The target is a DUF2577 domain-containing protein from Lachnospiraceae.

Target sequence: MAFDSNDGVSRLAAALDSRMKQHADKPLCLDFAEIQADGSLLSNTFPIAIPKEDYRVCRQLTLGKTGDAFCDVQTEHSGKAYLPESMRQLQAGDRVLIAWVQDTAVVIDIITRPV

Starting binder sequence: GRFVEVVYATMLRTKNPEIREAAAHVGEDFLRVERDGDAYRFLIPDDDGRPRLSVRAASKSRLRRFFYFLIRILLQ

The two are predicted to dock like this:
């Protein structure tokens, strides 16, 4: 081809800048992902596992482990309510629905096969 | 580093033929990351060292977020 390296660099830079501007106002994209053994987030379409400090999780997935006591029960029979499996926090092996909100992946919920 | 390698590989596979052809012509070495005090810059400099694209990230975490954004737009 007849391009010199400065022409190629300028074309690449301009094309990337144009692409970034095109997508500056498209902040939301849904995807599926899986929580890895080290806590990182790996989506089907993203080439890098996202470390724990770089993604966010909806609060209902941060409540604790199955069986944790989470409140006191004030009835005739004083006791505690314990966190059921359906309300447990995110853990390794979970398949999840995520949203990309601008530059941040947000884990929305754990997904399962239908019952 | 690792992010630059992933970004370049993604450029070579992107659906945008202008980016794909330019990246193949230019090569990976034109994608640079530099420290700027406590901040970082992602650069595409020309042969004279002039930045044709320059993005400043105030921290390493912000730089990683920029790379996630860049990878996402290239995959679309």
């Amino acid at each position: 081809m007849a391009f010199d390296s400065n022409d190629g660099v300028s074309r690449l830079a301009a094309a990337l800048d144009s692409r970034m501007k095109q997508h500056a106002d498209k902040p939301l994209c849904l995807d599926f992902a899986e929580i890895q053994a080290d806590g990182s987030l790996l989506s089907n379409t993203f080439p890098i596992a996202i470390p724990k400090e770089d993604y966010r999780v909806c609060r209902q997935l941060t409540l604790g482990k199955t069986g944790d006591a989470f409140c006191d029960v004030q009835t005739e029979h004083s006791g505690k309510a314990y966190l059921p499996e359906s309300m447990r926090q995110l853990q390794a092996g979970d398949r999840v629905l995520i949203a990309w909100v601008q530059d941040t992946a947000v884990v929305i919920d754990i997904i399962t096969r239908p019952v | 580093g690792r992010f630059v390698e992933v970004v370049y590989a993604t450029m070579l596979r992107t659906k945008n033929p202008e980016i794909r052809e330019a990246a193949a012509h230019v090569g990976e070495d034109f994608l640079r990351v530099e420290r700027d005090g406590d901040a970082y810059r992602f650069l595409i400099p020309d042969d004279d060292g002039r930045p044709r694209l320059s993005v400043r990230a105030a921290s390493k975490s912000r730089l990683r977020r920029f790379f996630y954004f860049l990878i996402r737009i290239l995959l679309q």

All structures and binding effects described here are predicted by computation, not measured.

The first mutant is M11W+R64Y+R72L+L75Q. Binder M11 rests on target L16, binder R64 forms a salt bridge with target D54, and binder R72 and L75 cover target F46, with the arginine also reaching target W100 and Q102. The mutant ranks far worse than the starting baseline. No reliable binding arrangement emerges; losing a charge pair and disturbing the cover over aromatic rings may both contribute.

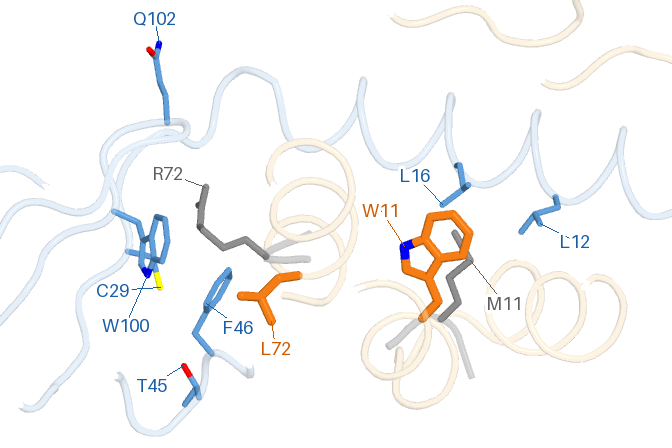
R72L and M11W, laid onto the earlier pose near target L16, F46 and W100, with old side chains gray, new ones orange and target residues blue. In every panel, a dashed line is a polar contact in that particular model; the description keeps to bonds found in a majority of the models.

In D48N+Y68T+L70R, the aspartate being replaced grazes target N6, and the leucine touches target M20. The tyrosine lies against target F46, I50 and W100 and hydrogen-bonds to target D54. This combination is computed to be highly unfavorable, and the binder's placement becomes uncertain. Threonine probably cannot fill the ring's space, while arginine brings charge to a nonpolar contact.

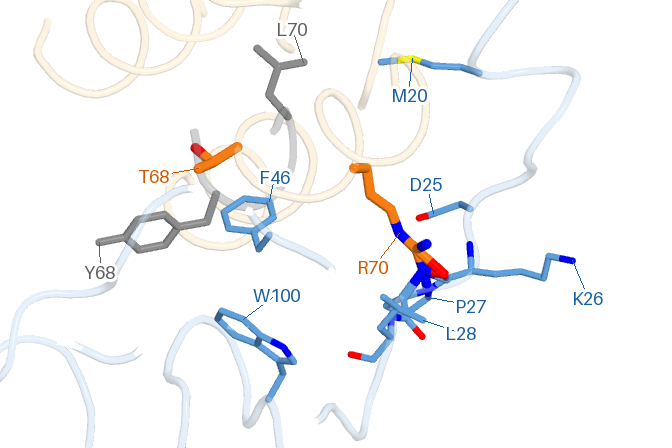
Y68T and L70R near target M20, F46 and W100.

Next comes V4I+R65H+I73L. Binder V4 has no consistent partner, R65 contacts target D103 and T104 near target R56, and binder I73 meets target R19, M20 and H23. The modelled interface improves, and this becomes the baseline. Leucine preserves the isoleucine's contacts, while histidine touches target D54, D103 and T104 and hydrogen-bonds to the D54 backbone. Relief of repulsion from target R56 is a plausible reason, although the histidine's effect is not isolated.

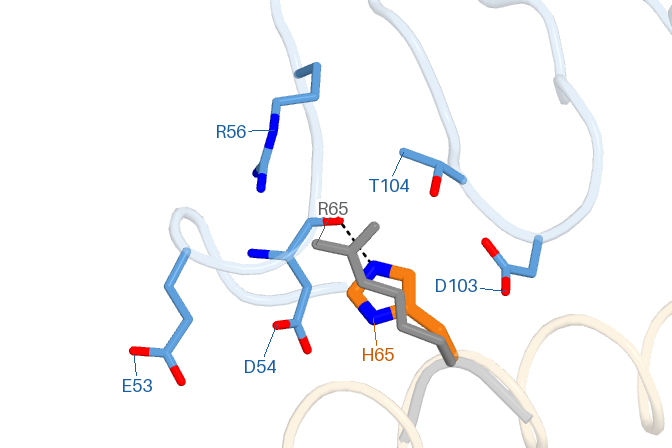
R65H among target D54, R56, D103 and T104.

I19F+F66I+I71V reshapes three nonpolar side chains, which touch target A15, M20 and the F46/P47 pair, respectively. It ranks far below the baseline and yields no dependable model of the complex. All three remain hydrophobic, which suggests that size and shape matter too.

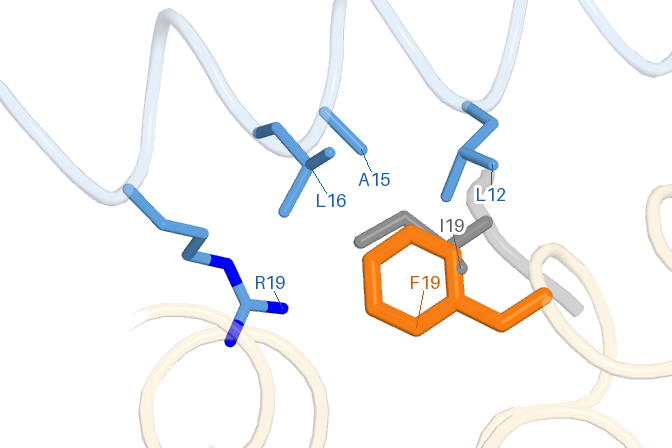
I19F beside target L12, A15, L16 and R19.

H65T changes only the histidine lying against target D54, D103 and T104. The modelled interface deteriorates sharply. Threonine touches only target D103, and binder R62 loses its salt bridge to that residue. The short, branched side chain probably cannot span the site as the ring does.

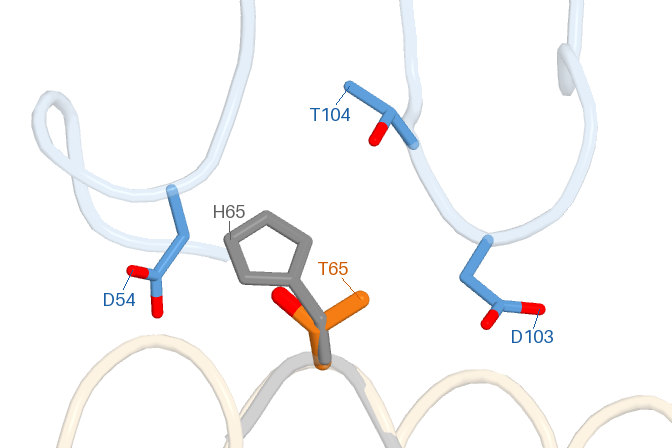
H65T with target D54, D103 and T104.

Consider D47L+S61D+I71L+R72P. Binder D47 hydrogen-bonds to target S5 and N6, binder S61 skims target D54, and binder I71 and R72 both contact target F46. These edits are computed to be strongly unfavorable, leaving no trustworthy pose. Proline may disrupt the binder's third helix, and leucine cannot make aspartate's side-chain hydrogen bond, but the effects cannot be separated.

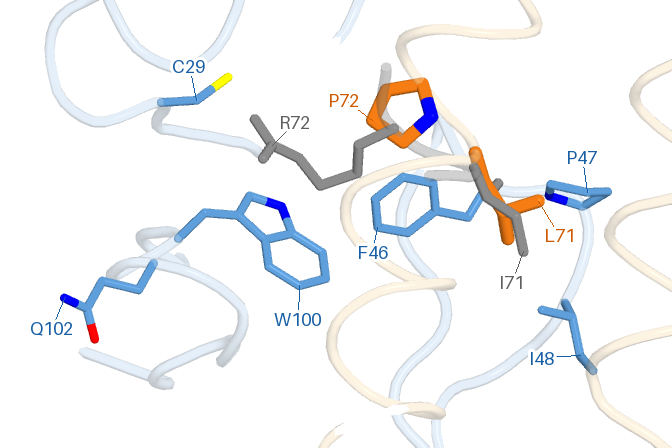
R72P and I71L near target F46, P47 and W100.

F30H exchanges a binder loop ring that rests on target V9. The mutant ranks better and is carried forward. Histidine keeps that contact, while binder D46 gains packing against target V9 and binder D48 a hydrogen bond to target N6. The smaller, more polar ring may let the loop bearing these aspartates settle closer.

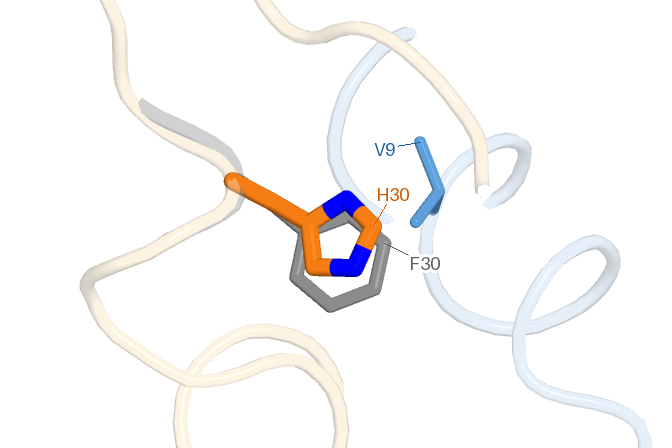
F30H beside target V9.

R2P replaces an arginine at the start of the first helix that only brushes target P47. The ranking is essentially unchanged, so the baseline stays. Proline finds no lasting contact, and binder R64 loses its packing against target D54. Helix starts often accommodate proline, which may explain the tolerance.

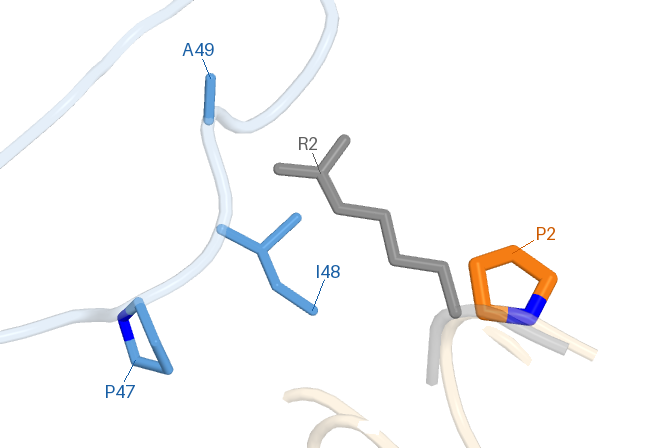
R2P near target P47, I48 and A49.

D47G+R64E+I71P alters the aspartate bonded to target S5 and N6, the arginine paired with target D54, and the isoleucine on target F46 and P47. The modelled interface deteriorates severely, with no clear placement for the binder. Likely liabilities include a looser loop, an acid facing an acid, and a proline within a helix.

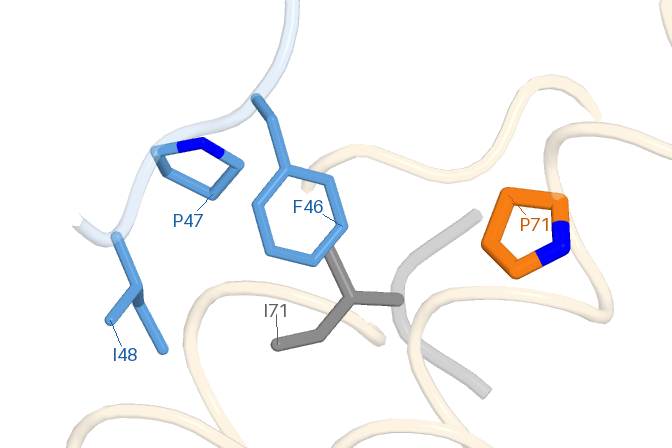
I71P laid onto the earlier pose beside target F46, P47 and I48.

R2P+H65P+L73I revisits the arginine near target P47, the histidine on target D54, D103 and T104, and the leucine on target R19, M20 and H23. It ranks far worse. Binder P65 reaches only target D103, whereas binder I73 retains the leucine's partners. Since R2P alone is neutral, suspicion falls mainly on P65, which removes the ring and may strain the helix.

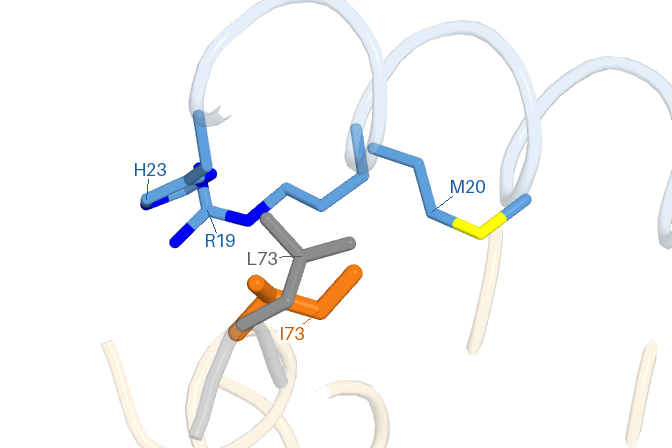
L73I against target R19, M20 and H23.

N16D puts a negative charge on a loop residue in glancing contact with target R19. The edit is computed to be about neutral and is not kept. Aspartate does form a salt bridge with that arginine, but the cost of shedding water may offset the attraction.

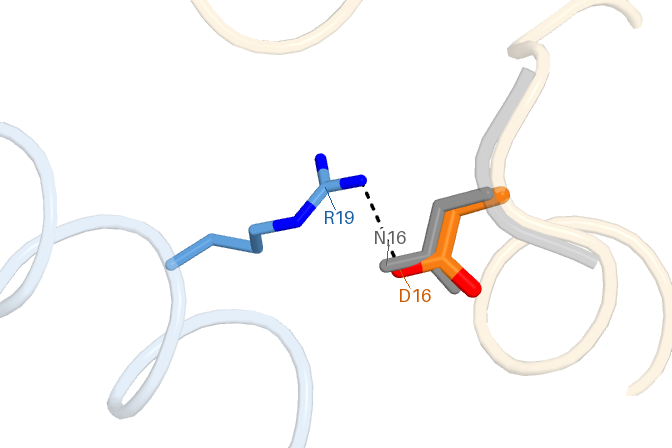
N16D beside target R19.

In D48S+R62L+F69L+L74K, the original aspartate hydrogen-bonds to target N6 and the arginine pairs with target D103. The phenylalanine contacts target M20 and D103, and the leucine grazes target L16. The result ranks far worse, and the complex cannot be modelled with confidence. Lost polar links, reduced packing and a charge near a nonpolar surface could each contribute.

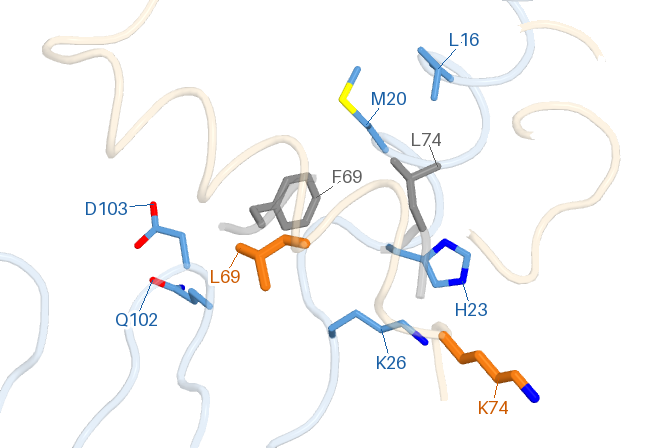
F69L and L74K laid onto the earlier pose near target L16, M20 and D103.

Now take F3Y+N16D+E34R+S61K. Binder F3 sits on target I48, binder N16 and S61 lightly touch target R19 and D54, respectively, and binder E34 has no regular partner. The set is computed to be favorable, and all four edits enter the baseline. Tyrosine stays on target I48, aspartate pairs with target R19, and binder R34 remains unengaged. Lysine forms a salt bridge with target D54 and a hydrogen bond to the backbone of target E53, despite the nearby positive charge of target R56. Binder H65 also gains a bond to the backbone of target D103. With N16D neutral alone, lysine's reach is an attractive but unproven explanation.

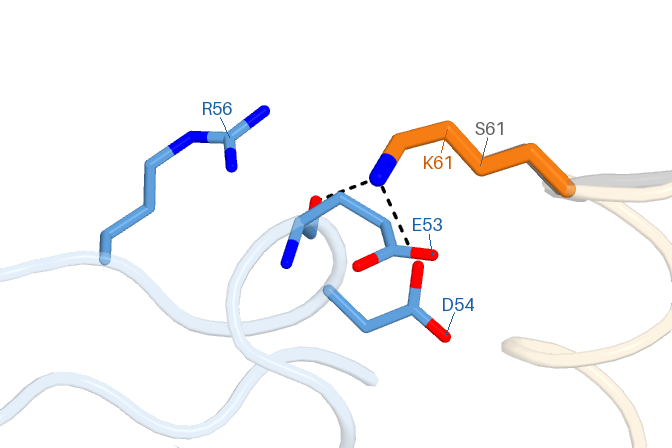
S61K with target E53, D54 and R56.

V6K+H30S+D47E+R64Q changes the valine on target P47 and I48, the histidine on target V9, the aspartate bonded to target S5 and N6, and the arginine paired with target D54. The modelled interface deteriorates greatly, and no convincing pose remains. Poorer nonpolar packing and a missing salt bridge are possible causes; even glutamate, which keeps the charge, may be too long.

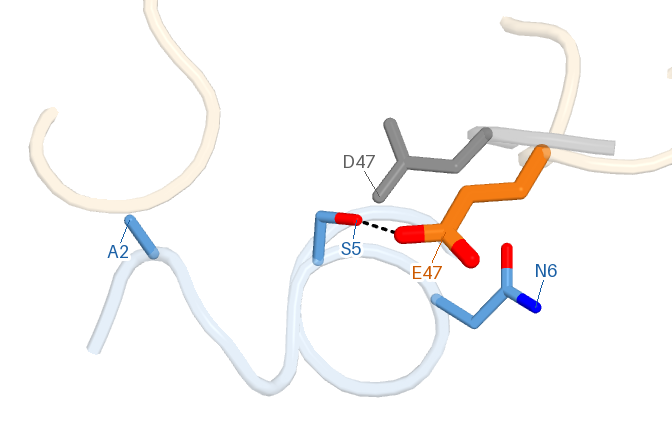
D47E near target A2, S5 and N6.

V33I+H65R+L73I edits a valine without steady target contact and restores two starting residues. They replace the histidine on target D54, D103 and T104 and the leucine on target R19, M20 and H23. This mutant ranks worse. Binder I73 keeps the same contacts, and the arginine gains a salt bridge to target D103 but again approaches target R56. Binder K61 also loses its bridge to target D54, so crowding of positive charges may outweigh the new pair.

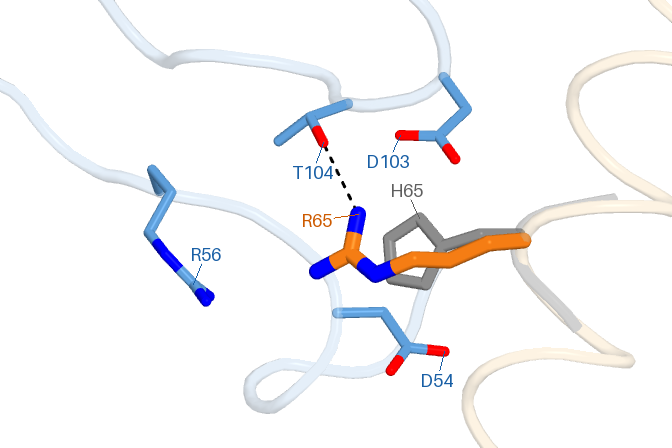
H65R among target D54, R56, D103 and T104.

V55I slightly enlarges a strand residue that just reaches target M20. The ranking hardly moves, and the baseline is retained. Isoleucine's contact is equally marginal, so the extra carbon probably buries little surface.

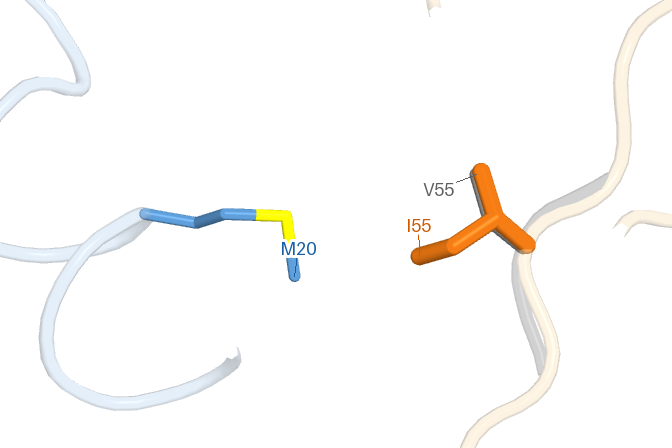
V55I near target M20.

With I19Q+L75A+Q76F, the outgoing isoleucine lies on target A15 and L16, the leucine skims target T45, F46 and P47, and the glutamine hydrogen-bonds to target H23. The combination is computed to be very unfavorable. Binder Q19 makes only faint contacts, A75 has no steady partner, and F76 moves onto target T45. Contacts shift elsewhere too, and binder D16 loses its bridge to target R19. A polar group on a hydrophobic patch and the lost hydrogen bond may both be costly.

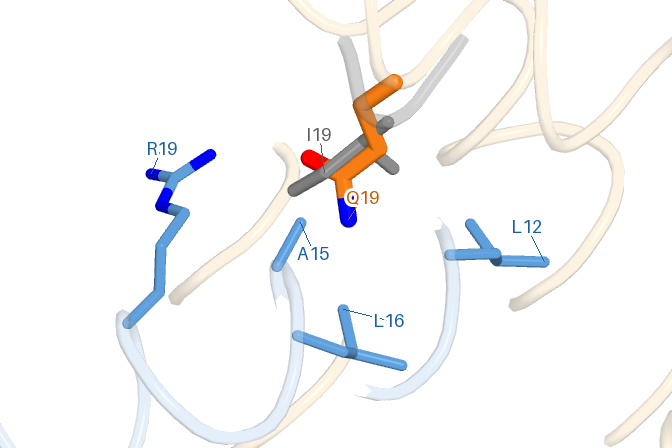
I19Q beside target L12, A15, L16 and R19.

V26L lengthens a side chain in the second helix that nestles against target G8, V9 and L12. The modelled interface deteriorates, so valine stays. Leucine touches target S5 in place of G8, while binder M11 loses target L12 and binder D16 its bridge to target R19. Glycine allows close helix packing, and the extra bulk may disturb that fit.

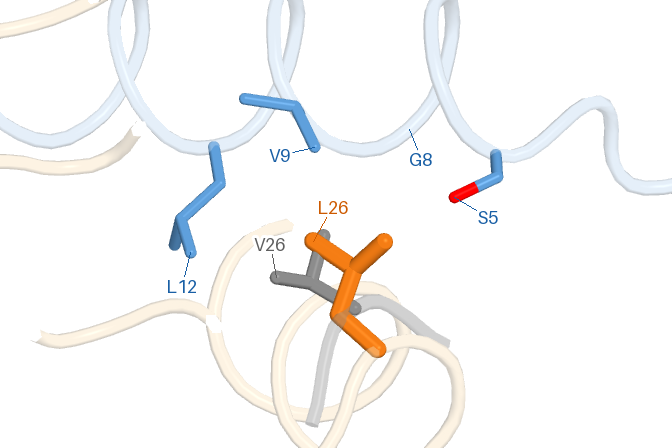
V26L with target S5, G8, V9 and L12.

The best design overall carries F3Y+V4I+N16D+F30H+E34R+S61K+R65H+I73L. It ranks far better than the start, and its interface is predicted with confidence.

Final binder sequence: GRYIEVVYATMLRTKDPEIREAAAHVGEDHLRVRRDGDAYRFLIPDDDGRPRLSVRAASKKRLRHFFYFLIRLLLQ

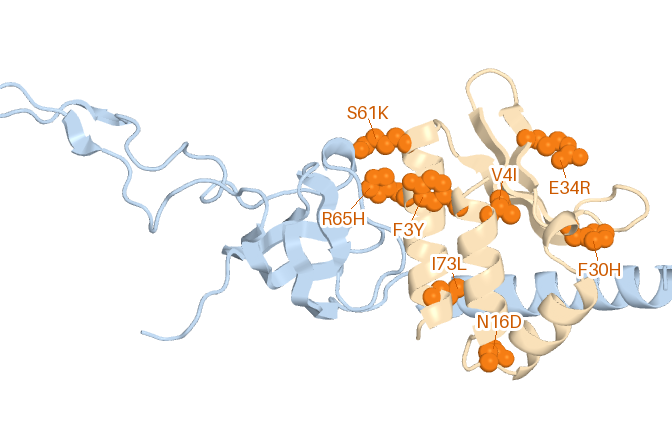
The final complex, with the target pale blue, the binder pale orange and side chains that differ from the start as orange spheres.

The predictions favor a binder that fits two nonpolar surfaces closely. Along the target helix bearing V9, L12, L16 and M20, the binder supplies hydrophobic M11, I19, L53, F66, F69 and L73, a compact valine at 26, and histidine in preference to phenylalanine at 30. Over target F46, P47, I48 and W100, it places aromatic Y3 and Y68, aliphatic V6 and I71, and the long side chain of R72. Support for most of these comes from contacts or combined edits; the preferences at 26, 30 and 65 have single-edit evidence.

Around those surfaces, the models favor binder D47 bonding to target S5 and N6, and positive binder residues at 61, 62 and 64 facing target D54 and D103. At binder position 65, histidine appears to offer reach without arginine's repulsion from target R56. The predictions argue against proline within the third helix, extra bulk at 26, a short side chain at 65, and combinations that shrink the aromatic residues or put polar groups into hydrophobic contacts. An added salt bridge alone does not guarantee stronger predicted binding.